Antibody Fv variants against Yarrowia lipolytica DCN1

The target is Defective in cullin neddylation protein 1 (DCN1) from Yarrowia lipolytica: MVRSDWRAQEIRRVMTFTGSKEKTARDALEKFDWNVEVAIDHILNTPQVDLSGASKVFDKYRNADSDEIDLDGTIQYITDLGLSLEEPTVLAVAMTAGSPSVGTFTRKPFVEGWAAIGGDTLPAQQKLCRSFAESMTSLNADFQKIYKFTYGFLLQEGQRVLPQETAVDYWRLLLTGKYEHLDKWLSFVTEKYKRNISRDAWNMLYEFMLFQAKDPSLESYDEDGAWPSVIDEYVEFLKE

The starting antibody Fv is: VH: QVQLQQSGPRLVRPSQTLSLTCAISGDSVSSFLAAWSWIRQSPSRGLEWLGTTYYRSKWFNKYAVSVESRITVNPDTSRNQFTLQLNSVTPEDTALYYCARLKQITFKGIYFDYWGQGTLVTVSS VL: QSALTQPASVSGSPGQSITISCTGTSSDVGRYNYVHWYQQHPDKAPKVLLYEVSRRPSGVSSRFSGSKSGNTASLTISGLQAEDQADYHCQSYDSSSTLVFGGGTKLTVL

Co-folded model of the target and the binder:
């Protein structure tokens, strides 16, 4: 029997049983020494996510001397997504693609992150970015994830807290048009608080914004409650 | 708060290497929120970007085509500075040299927000 | 020399408005909103005046405004004052991933 005939039959068996593409079936068979049962079991117990499309997008923007999208590649990529660097939607892209830091994407998080949500082509990613932008128009659970992601994204190695200037810039980026009292908060931070921003302070502002939206007069605010001291100080600042 | 302080010789002979240093205070040369550039200015050519160094997961460099065969920009994390080396200089390299910080890209654009004081370098004819 | 074209000089009288142009190509000014303006007084380093076409950093007077149409960006200075006498430089990002400056414009206040 010709070897190619036998292998082609095994590939078809794996494809039929699993619903996978030919490449997925062949790769699994090759990995597991052409054991059909083991290859089928592997495919069925592993998420069926095709990474090739997102990988091609990554290849378009990567640095020629490395396997990373550098600062210049990031500028080109964000522009081609139809985004301004000035809009908060860029942070949704950074979160989705697992960017380790401003102006950088690495292959594995980029490809896996986009593939997981169907970002298999640049046009597909452009469409998803429009959806991200729509989900970021209000203080909702999806926006809160991006808000919380941003703190860690902005920290440098060795920093335990976010520099106040950076926090102020990104609060303006994220919260303009979403928090009625943003200018008051920023004034408090720069004029009274005057400290760098902890992760807890960053995260708890969001919870406070949700609370304040439900109780604009702060009638039910409890100074002895579970709020961090920075929020207590802010509430005092608001009452003067 | 960020300050850039330049140092280096102001007279260089033709065919030698021009070497300048930019010391950073109030920020880190390895900050992933910034990039670090050399720019020069002459009456005949105006402002001219020469090159940029920056750190993300590793060090990257980008150089202007006009000087790419002669230029090196080197970071020094231990001293928190970066240097310009321009080889094989000619009188056409006579200019006022600046170091500058390139602002991060995600919401302030890609502009130079802090500049060194400038160093006038003369390449004798 | 310069990829971006600016007039060499412009003049105006106190209280007038003046406009400085910066013309590039479809690969820089026409493609990106990363067009910036720097003010440079004699013997001083340039200082950012506007970024991203029209945005003002903190501390920059609202007398300075910017716009862009096609491949040309414009800086407008209204209510011209003596201290506005300086050199003005535009800067853009090019699709070849390089930073480019205009030739500079000397503003004289008469």
């Amino acid at each position: 029997m010709v070897r190619s005939d036998w292998r082609a039959q095994e590939i078809r068996r794996v494809m039929t049983f699993t619903g996978s593409k030919e490449k997925t079936a062949r790769d699994a068979l090759e990995k597991f020494d052409w054991n059909v049962e083991v290859a089928i079991d592997h495919i069925l117990n592993t998420p069926q996510v095709d990474l090739s499309g997102a990988s091609k997008v990554f290849d378009k923007y990567r640095n020629a001397d490395s396997d990373e999208i550098d600062l210049d590649g990031t500028i080109q990529y964000i522009t081609d997504l139809g985004l301004s660097l000035e809009e908060p939607t860029v942070l949704a892209v950074a979160m989705t693609a697992g960017s380790p830091s401003v102006g950088t994407f690495t292959r594995k998080p980029f490809v896996e992150g986009w593939a997981a949500i169907g970002g298999d082509t640049l046009p597909a990613q452009q469409k998803l970015c429009r959806s991200f932008a729509e989900s970021m128009t209000s203080l909702n659970a999806d926006f809160q994830k991006i808000y919380k992601f941003t703190y860690g994204f902005l920290l440098q190695e060795g920093q335990r807290v976010l520099p106040q200037e950076t926090a102020v810039d990104y609060w303006r980026l994220l919260l303009t048009g979403k928090y009625e009292h943003l200018d008051k908060w920023l004034s408090f931070v720069t004029e009274k608080y005057k400290r760098n921003i902890s992760r807890d302070a960053w995260n708890m502002l969001y919870e406070f914004m949700l609370f304040q939206a439900k109780d604009p007069s702060l009638e039910s605010y409890d100074e002895d409650g579970a709020w961090p001291s920075v929020i207590d100080e802010y509430v005092e600042f608001l009452k003067e | 708060q960020v300050q850039l302080q330049q140092s280096g010789p102001r007279l260089v002979r033709p065919s030698q290497t021009l070497s300048l240093t930019c010391a950073i205070s109030g920020d880190s040369v390895s900050s992933f929120l910034a990039a670090w550039s050399w720019i020069r200015q002459s009456p005949s050519r105006g402002l001219e970007w020469l090159g940029t160094t920056y750190y993300r997961s590793k060090w990257f460099n980008k150089y202007a085509v006009s000087v790419e065969s002669r230029i090196t920009v080197n970071p020094d994390t231990s001293r928190n500075q970066f240097t310009l080396q321009l080889n094989s200089v000619t009188p056409e390299d006579t200019a006022l040299y600046y170091c500058a910080r390139l602002k991060q890209i995600t919401f302030k654009g890609i502009y130079f927000d802090y500049w060194g004081q400038g160093t006038l370098v003369t390449v004798s004819s | 020399q310069s990829a971006l074209t600016q007039p060499a000089s412009v003049s105006g009288s106190p209280g007038q408005s003046i406009t400085i142009s910066c013309t590039g190509t479809s690969s820089d000014v026409g493609r990106y909103n990363y067009v910036h303006w720097y003010q440079q007084h004699p013997d001083k380093a340039p200082k950012v005046l506007l970024y991203e076409v029209s945005r003002r950093p903190s501390g920059v007077s609202s007398r300075f405004s910017g716009s862009k149409s096609g491949n040309t960006a414009s800086l407008t200075i209204s209510g011209l004052q003596a201290e506005d006498q300086a050199d003005y430089h535009c800067q853009s990002y090019d699709s070849s991933s390089t930073l480019v400056f205009g030739g500079g414009t000397k503003l004289t206040v008469l």

The site on DCN1 combines helical residues, including Leu71, Asp72, Ile75, Asp169 and Tyr170, with loops carrying Glu68, Leu85, Glu86, Val102 and Gln156. It is a hydrophobic surface interspersed with acidic side chains. Numbering is sequential along each chain and follows no antibody scheme. All structures and binding effects described here are computed, not measured.

The first mutant combines heavy-chain Q104V and F107K, both in CDR-H3. In the starting design, Gln104 grazes target Val102, and the backbone of Phe107 hydrogen-bonds to that of target Leu85. Against the start, this pair is predicted to lose heavily on binding. The model cannot place the mutant reliably, so there are no new contacts to read. A charge near the hydrophobic Leu85 could be costly, but neither mutation is tested alone.

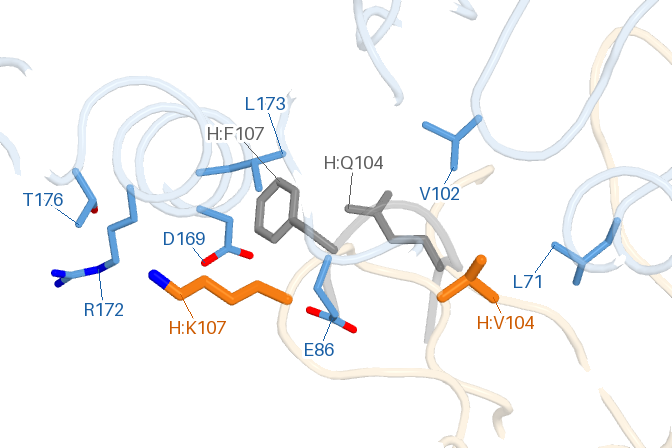
Heavy-chain Q104V and F107K near target Leu71, Glu86, Val102 and Asp169, with old side chains gray, new ones orange and target residues blue. The close-ups each come from a single predicted structure, whose polar contacts are dashed; some don't hold up in repeat predictions, and the text doesn't count them.

The next mutant pairs heavy-chain Q104K with G109H. Gln104 lies lightly against target Val102, as Gly109 does against target Glu86. For binding to DCN1, the pair is predicted to be strongly detrimental. Again no dependable complex emerges. Lysine may suit the nonpolar surroundings poorly, or the loop may need the flexibility of glycine.

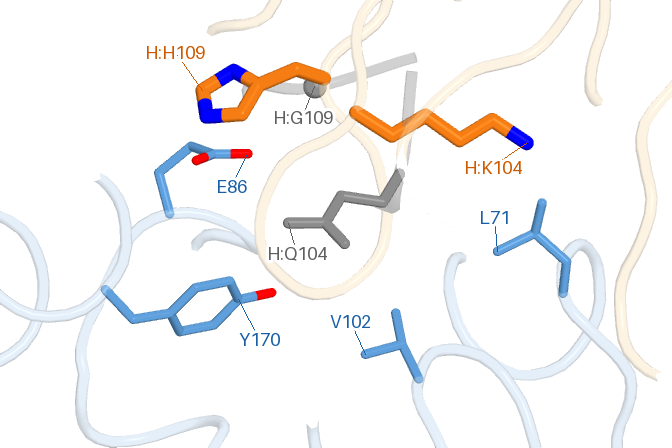
Heavy-chain Q104K and G109H near target Leu71, Glu86, Val102 and Tyr170.

Heavy-chain F60Y, Q104L and F107M come together. Phe60, in CDR-H2, rests on target Asp70, while Gln104 brushes target Val102 and Phe107 has its backbone bond to target Leu85. Introducing them raises the predicted affinity, and this mutant becomes the current lead. Tyr60 stays on Asp70 and adds a hydrogen bond to target Glu68. Leu104 meets target Leu71, and Met107 settles against target Thr74, Leu85 and Val102. Heavy-chain Lys62 also gains a salt bridge to target Asp72. Nonpolar side chains on the hydrophobic patch and a hydroxyl beside a carboxylate are both plausible gains, though the credit cannot be divided.

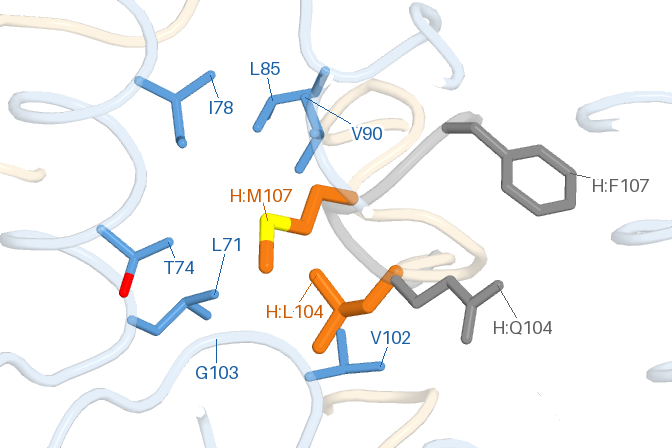
Heavy-chain Q104L and F107M, with the old binder laid onto the new pose, near target Leu71, Thr74, Leu85 and Val102.

Heavy-chain S31L replaces a CDR-H1 serine that just reaches target Gln156. Of the current lead and this mutant, the better predicted binder is the lead. Leu31 makes the same marginal contact, and the contacts around it shift, with some packing gained, some lost and the heavy-chain Lys62 salt bridge gone. Nothing at position 31 itself explains the loss.

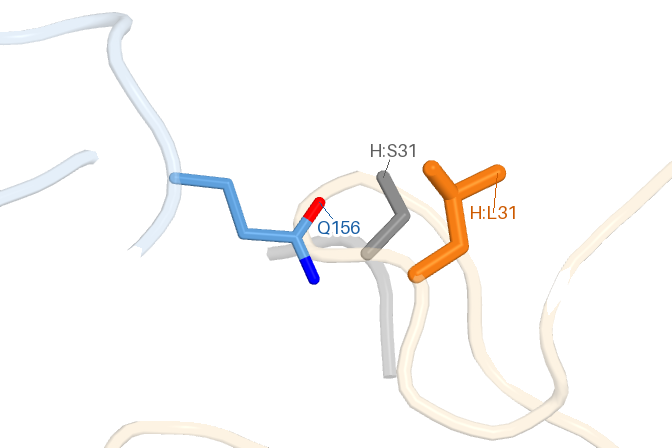
Heavy-chain S31L beside target Gln156.

Heavy-chain Y60F is combined with light-chain Y93S. Tyr60 hydrogen-bonds to target Glu68 and lies on target Asp70, while Tyr93, in CDR-L3, hydrogen-bonds to target Asp72 and covers target Ile75. With both mutations, the modelled complex seems far more loosely bound. Its geometry is too uncertain to interpret. Because the starting design docks with Phe60, losing the Tyr93 ring is the likelier cause, but that remains an inference.

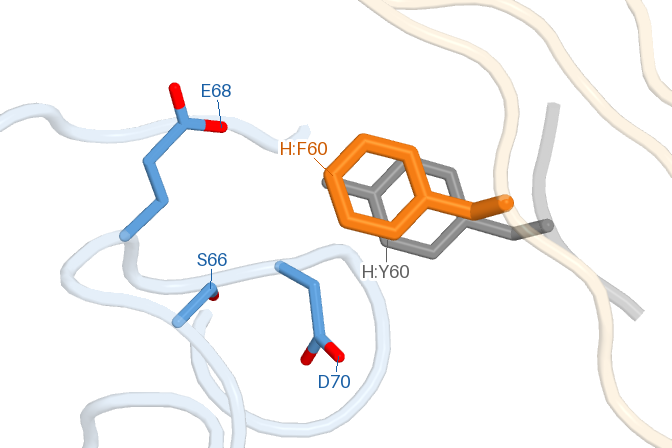
Heavy-chain Y60F near target Ser66, Glu68 and Asp70.

Heavy-chain T52R changes a CDR-H2 threonine that has no consistent contact with DCN1. Against the current lead, T52R is predicted to win on binding, and it is carried forward. Arg52 forms a salt bridge with target Asp72, which heavy-chain Lys62 gives up in this model, and heavy-chain Tyr54 hydrogen-bonds to the backbone of target Leu71. The long, positive side chain probably helps by reaching a carboxylate that threonine cannot.

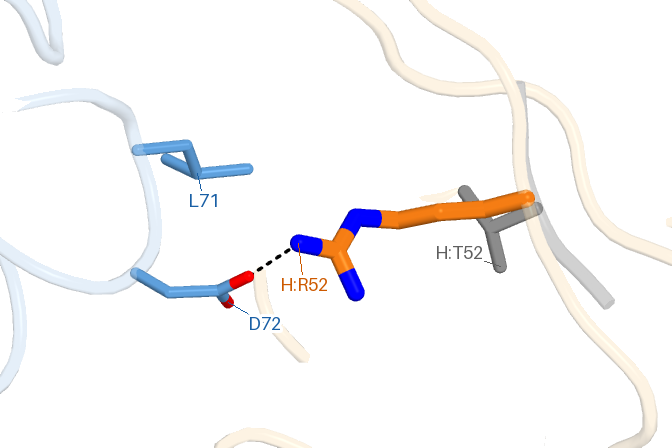
Heavy-chain T52R near target Leu71 and Asp72.

Light-chain L99I alters a CDR-L3 leucine that makes no lasting contact with the target. For predicted binding, it is roughly neutral, and the lead is unchanged. Ile99 also stays clear of DCN1, as might be expected of an isomer with no extra reach. Several heavy-chain contacts rearrange without evident net effect.

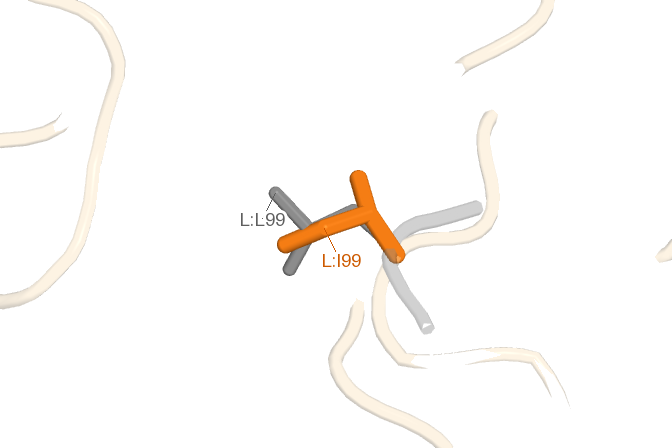
Light-chain L99I, with no target residue close enough to draw.

Light-chain L99F puts an aromatic ring in place of the same unengaged leucine. Introducing it keeps the computed affinity about level, so Leu99 stays. Phe99 finds no steady partner on the target, which suggests that added bulk alone does little here.

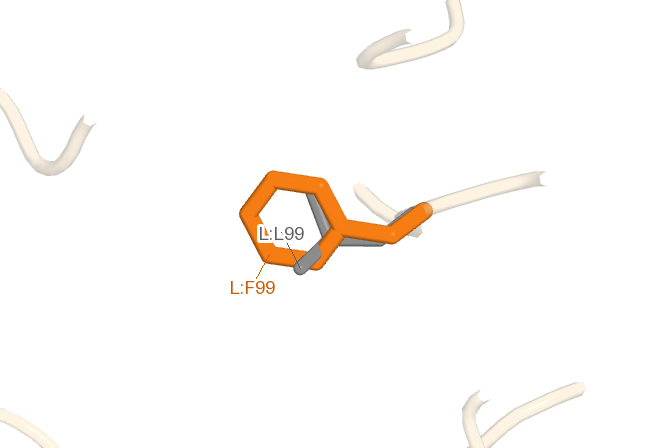
Light-chain L99F, with no target residue within drawing range.

Light-chain L99Y exchanges that leucine, still without a target partner, for a ring bearing a hydroxyl. Of the two designs, the better predicted binder is the mutant, which becomes the current lead. Tyr99 just reaches target Leu71. Heavy-chain Arg56 gains a hydrogen bond to target Ser101, but it does so with L99F too, so that bond is unlikely to be the whole reason. The comparison with phenylalanine points to the hydroxyl, although such a faint contact does not fully explain the gain.

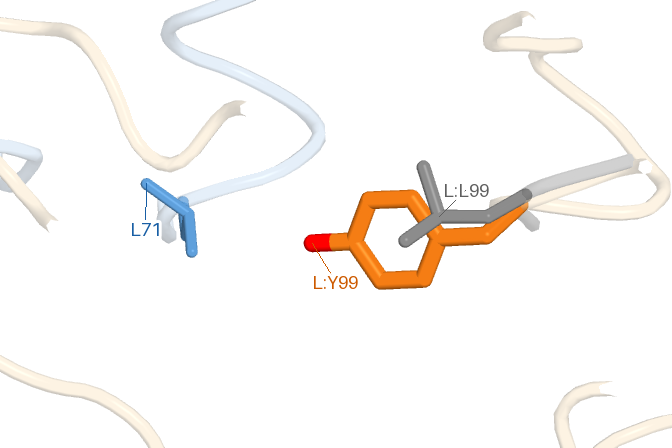
Light-chain L99Y near target Leu71.

Heavy-chain S31F returns to the serine at the edge of target Gln156. With it, the modelled complex seems about as tightly bound, and the lead stands. Phe31 only skims target Gln156 and Thr166. Its neighbour Phe32 gains packing against target Leu154 and Leu155 but loses its backbone bond to Gln156. Neither large hydrophobic residue tried at position 31 appears to find much surface to bury.

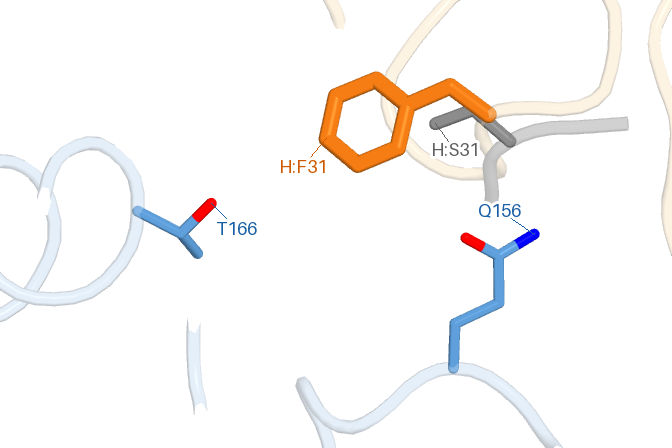
Heavy-chain S31F near target Gln156 and Thr166.

Heavy-chain K108G removes a CDR-H3 side chain that, in the current lead, only grazes target Glu86. Against that lead, K108G is predicted to win on binding, and it is kept. Gly108 sits lightly against target Leu71, Leu85 and Val102. Next door, Met107 gains a backbone-to-backbone hydrogen bond with target Gly103. Light-chain Tyr51 now bonds to target Glu86, and light-chain Glu52 to the backbone of target Leu85. Glycine probably lets the loop seat more closely, which may be worth more than a loosely placed positive charge.

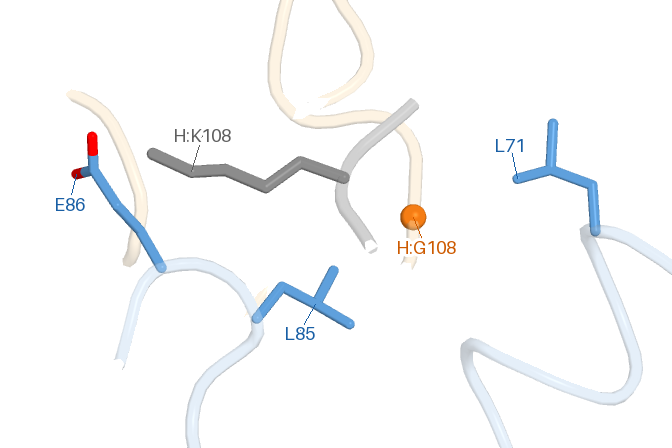
Heavy-chain K108G near target Leu71, Leu85 and Glu86.

Heavy-chain T106V is combined with light-chain R31H and Y32L. Thr106, in CDR-H3, hydrogen-bonds to the backbone of target Leu85, contacts target Val90 and Leu173, and bonds through its own backbone to target Tyr170. In CDR-L1, Arg31 forms a salt bridge with target Asp80, and Tyr32 lies across target Ile75, Gln76 and Thr79. For predicted binding the combination is detrimental, and it is dropped. Val106 keeps the Tyr170 bond and touches target Glu86, Val90 and Leu91, but has no hydroxyl for Leu85. His31 and Leu32 contact only Thr79. The lost hydrogen bond, salt bridge and packing could each contribute.

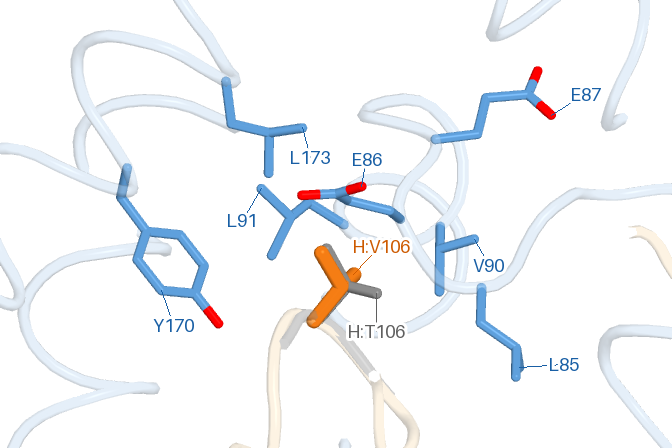
Heavy-chain T106V near target Leu85, Glu86, Val90, Leu91, Tyr170 and Leu173.

Heavy-chain L33M changes a CDR-H1 leucine that rests on target Val102 and Thr166. Introducing it leaves the predicted affinity about the same, and Leu33 is retained. Met33 keeps those contacts and extends to target Leu154 and Tyr170, while the hydrogen bonds that appeared with K108G are lost. These changes may offset one another.

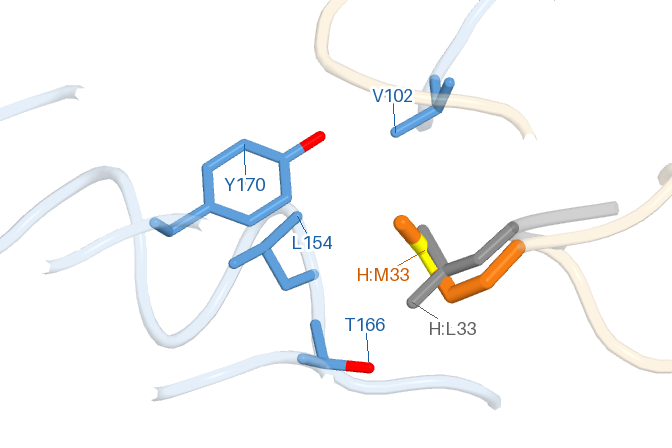
Heavy-chain L33M near target Val102, Leu154, Thr166 and Tyr170.

Heavy-chain F32H replaces a CDR-H1 residue that lies against target Ser101 and Gln156 and bonds to the latter through its backbone. Between the current lead and this mutant, neither is the clearly better predicted binder, so Phe32 stays. His32 keeps the Gln156 bond, lies along target Leu154 to Gln156 and hydrogen-bonds to the Leu154 backbone. Heavy-chain Arg56, however, loses its bond to Ser101, so the trade looks about even.

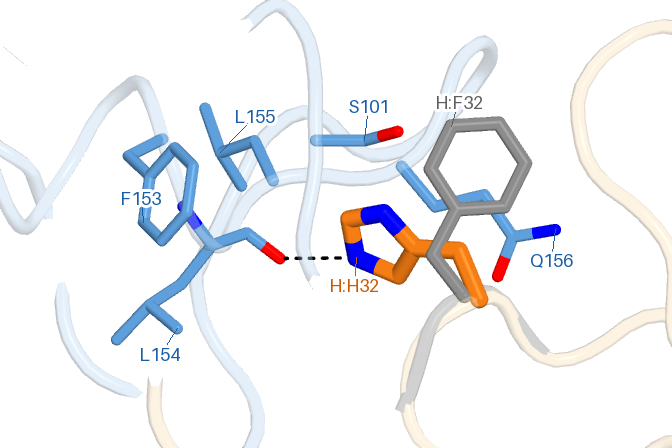
Heavy-chain F32H near target Ser101, Leu154, Leu155 and Gln156.

The best design overall carries heavy-chain T52R, F60Y, Q104L, F107M and K108G with light-chain L99Y, and is predicted to bind far better than the start. Its sequence is: VH: QVQLQQSGPRLVRPSQTLSLTCAISGDSVSSFLAAWSWIRQSPSRGLEWLGRTYYRSKWYNKYAVSVESRITVNPDTSRNQFTLQLNSVTPEDTALYYCARLKLITMGGIYFDYWGQGTLVTVSS VL: QSALTQPASVSGSPGQSITISCTGTSSDVGRYNYVHWYQQHPDKAPKVLLYEVSRRPSGVSSRFSGSKSGNTASLTISGLQAEDQADYHCQSYDSSSTYVFGGGTKLTVL

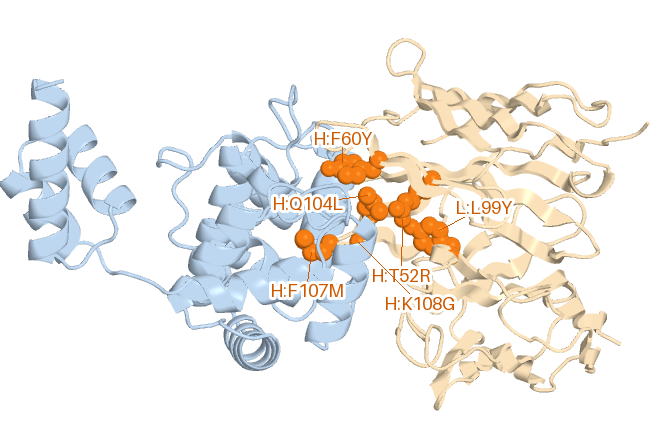
The whole final complex, with DCN1 pale blue, the Fv pale orange and the side chains that differ from the start as orange spheres.

The predictions favor a largely nonpolar CDR-H3 at the centre of the site. In the final model, heavy-chain Leu104 covers target Leu71, and heavy-chain Met107 sits among target Thr74, Ile78, Val90, Ala94, Phe105 and Phe153. Glycine is preferred to lysine at heavy-chain 108. Around this core, the target's acidic residues call for well-placed cations and hydrogen-bond donors: heavy-chain Arg52 and Lys62 and light-chain Tyr93 for Asp72, heavy-chain Tyr60 for Glu68, heavy-chain Lys103 for Asp169, and light-chain Arg31 for Asp80. Light-chain Tyr32, Tyr34 and Tyr93 surround target Ile75, and tyrosine is also the favored residue among those tried at light-chain 99.

Heavy-chain CDR-H1 tolerates His32 or Met33 without predicted gain, and the larger residues tried at position 31 bring no benefit. The predictions argue against lysine at heavy-chain 104 or 107, against replacing heavy-chain Gly109, and against giving up the contacts of heavy-chain Thr106 or light-chain Arg31, Tyr32 and Tyr93, though each of those cautions rests on mutations made in combination.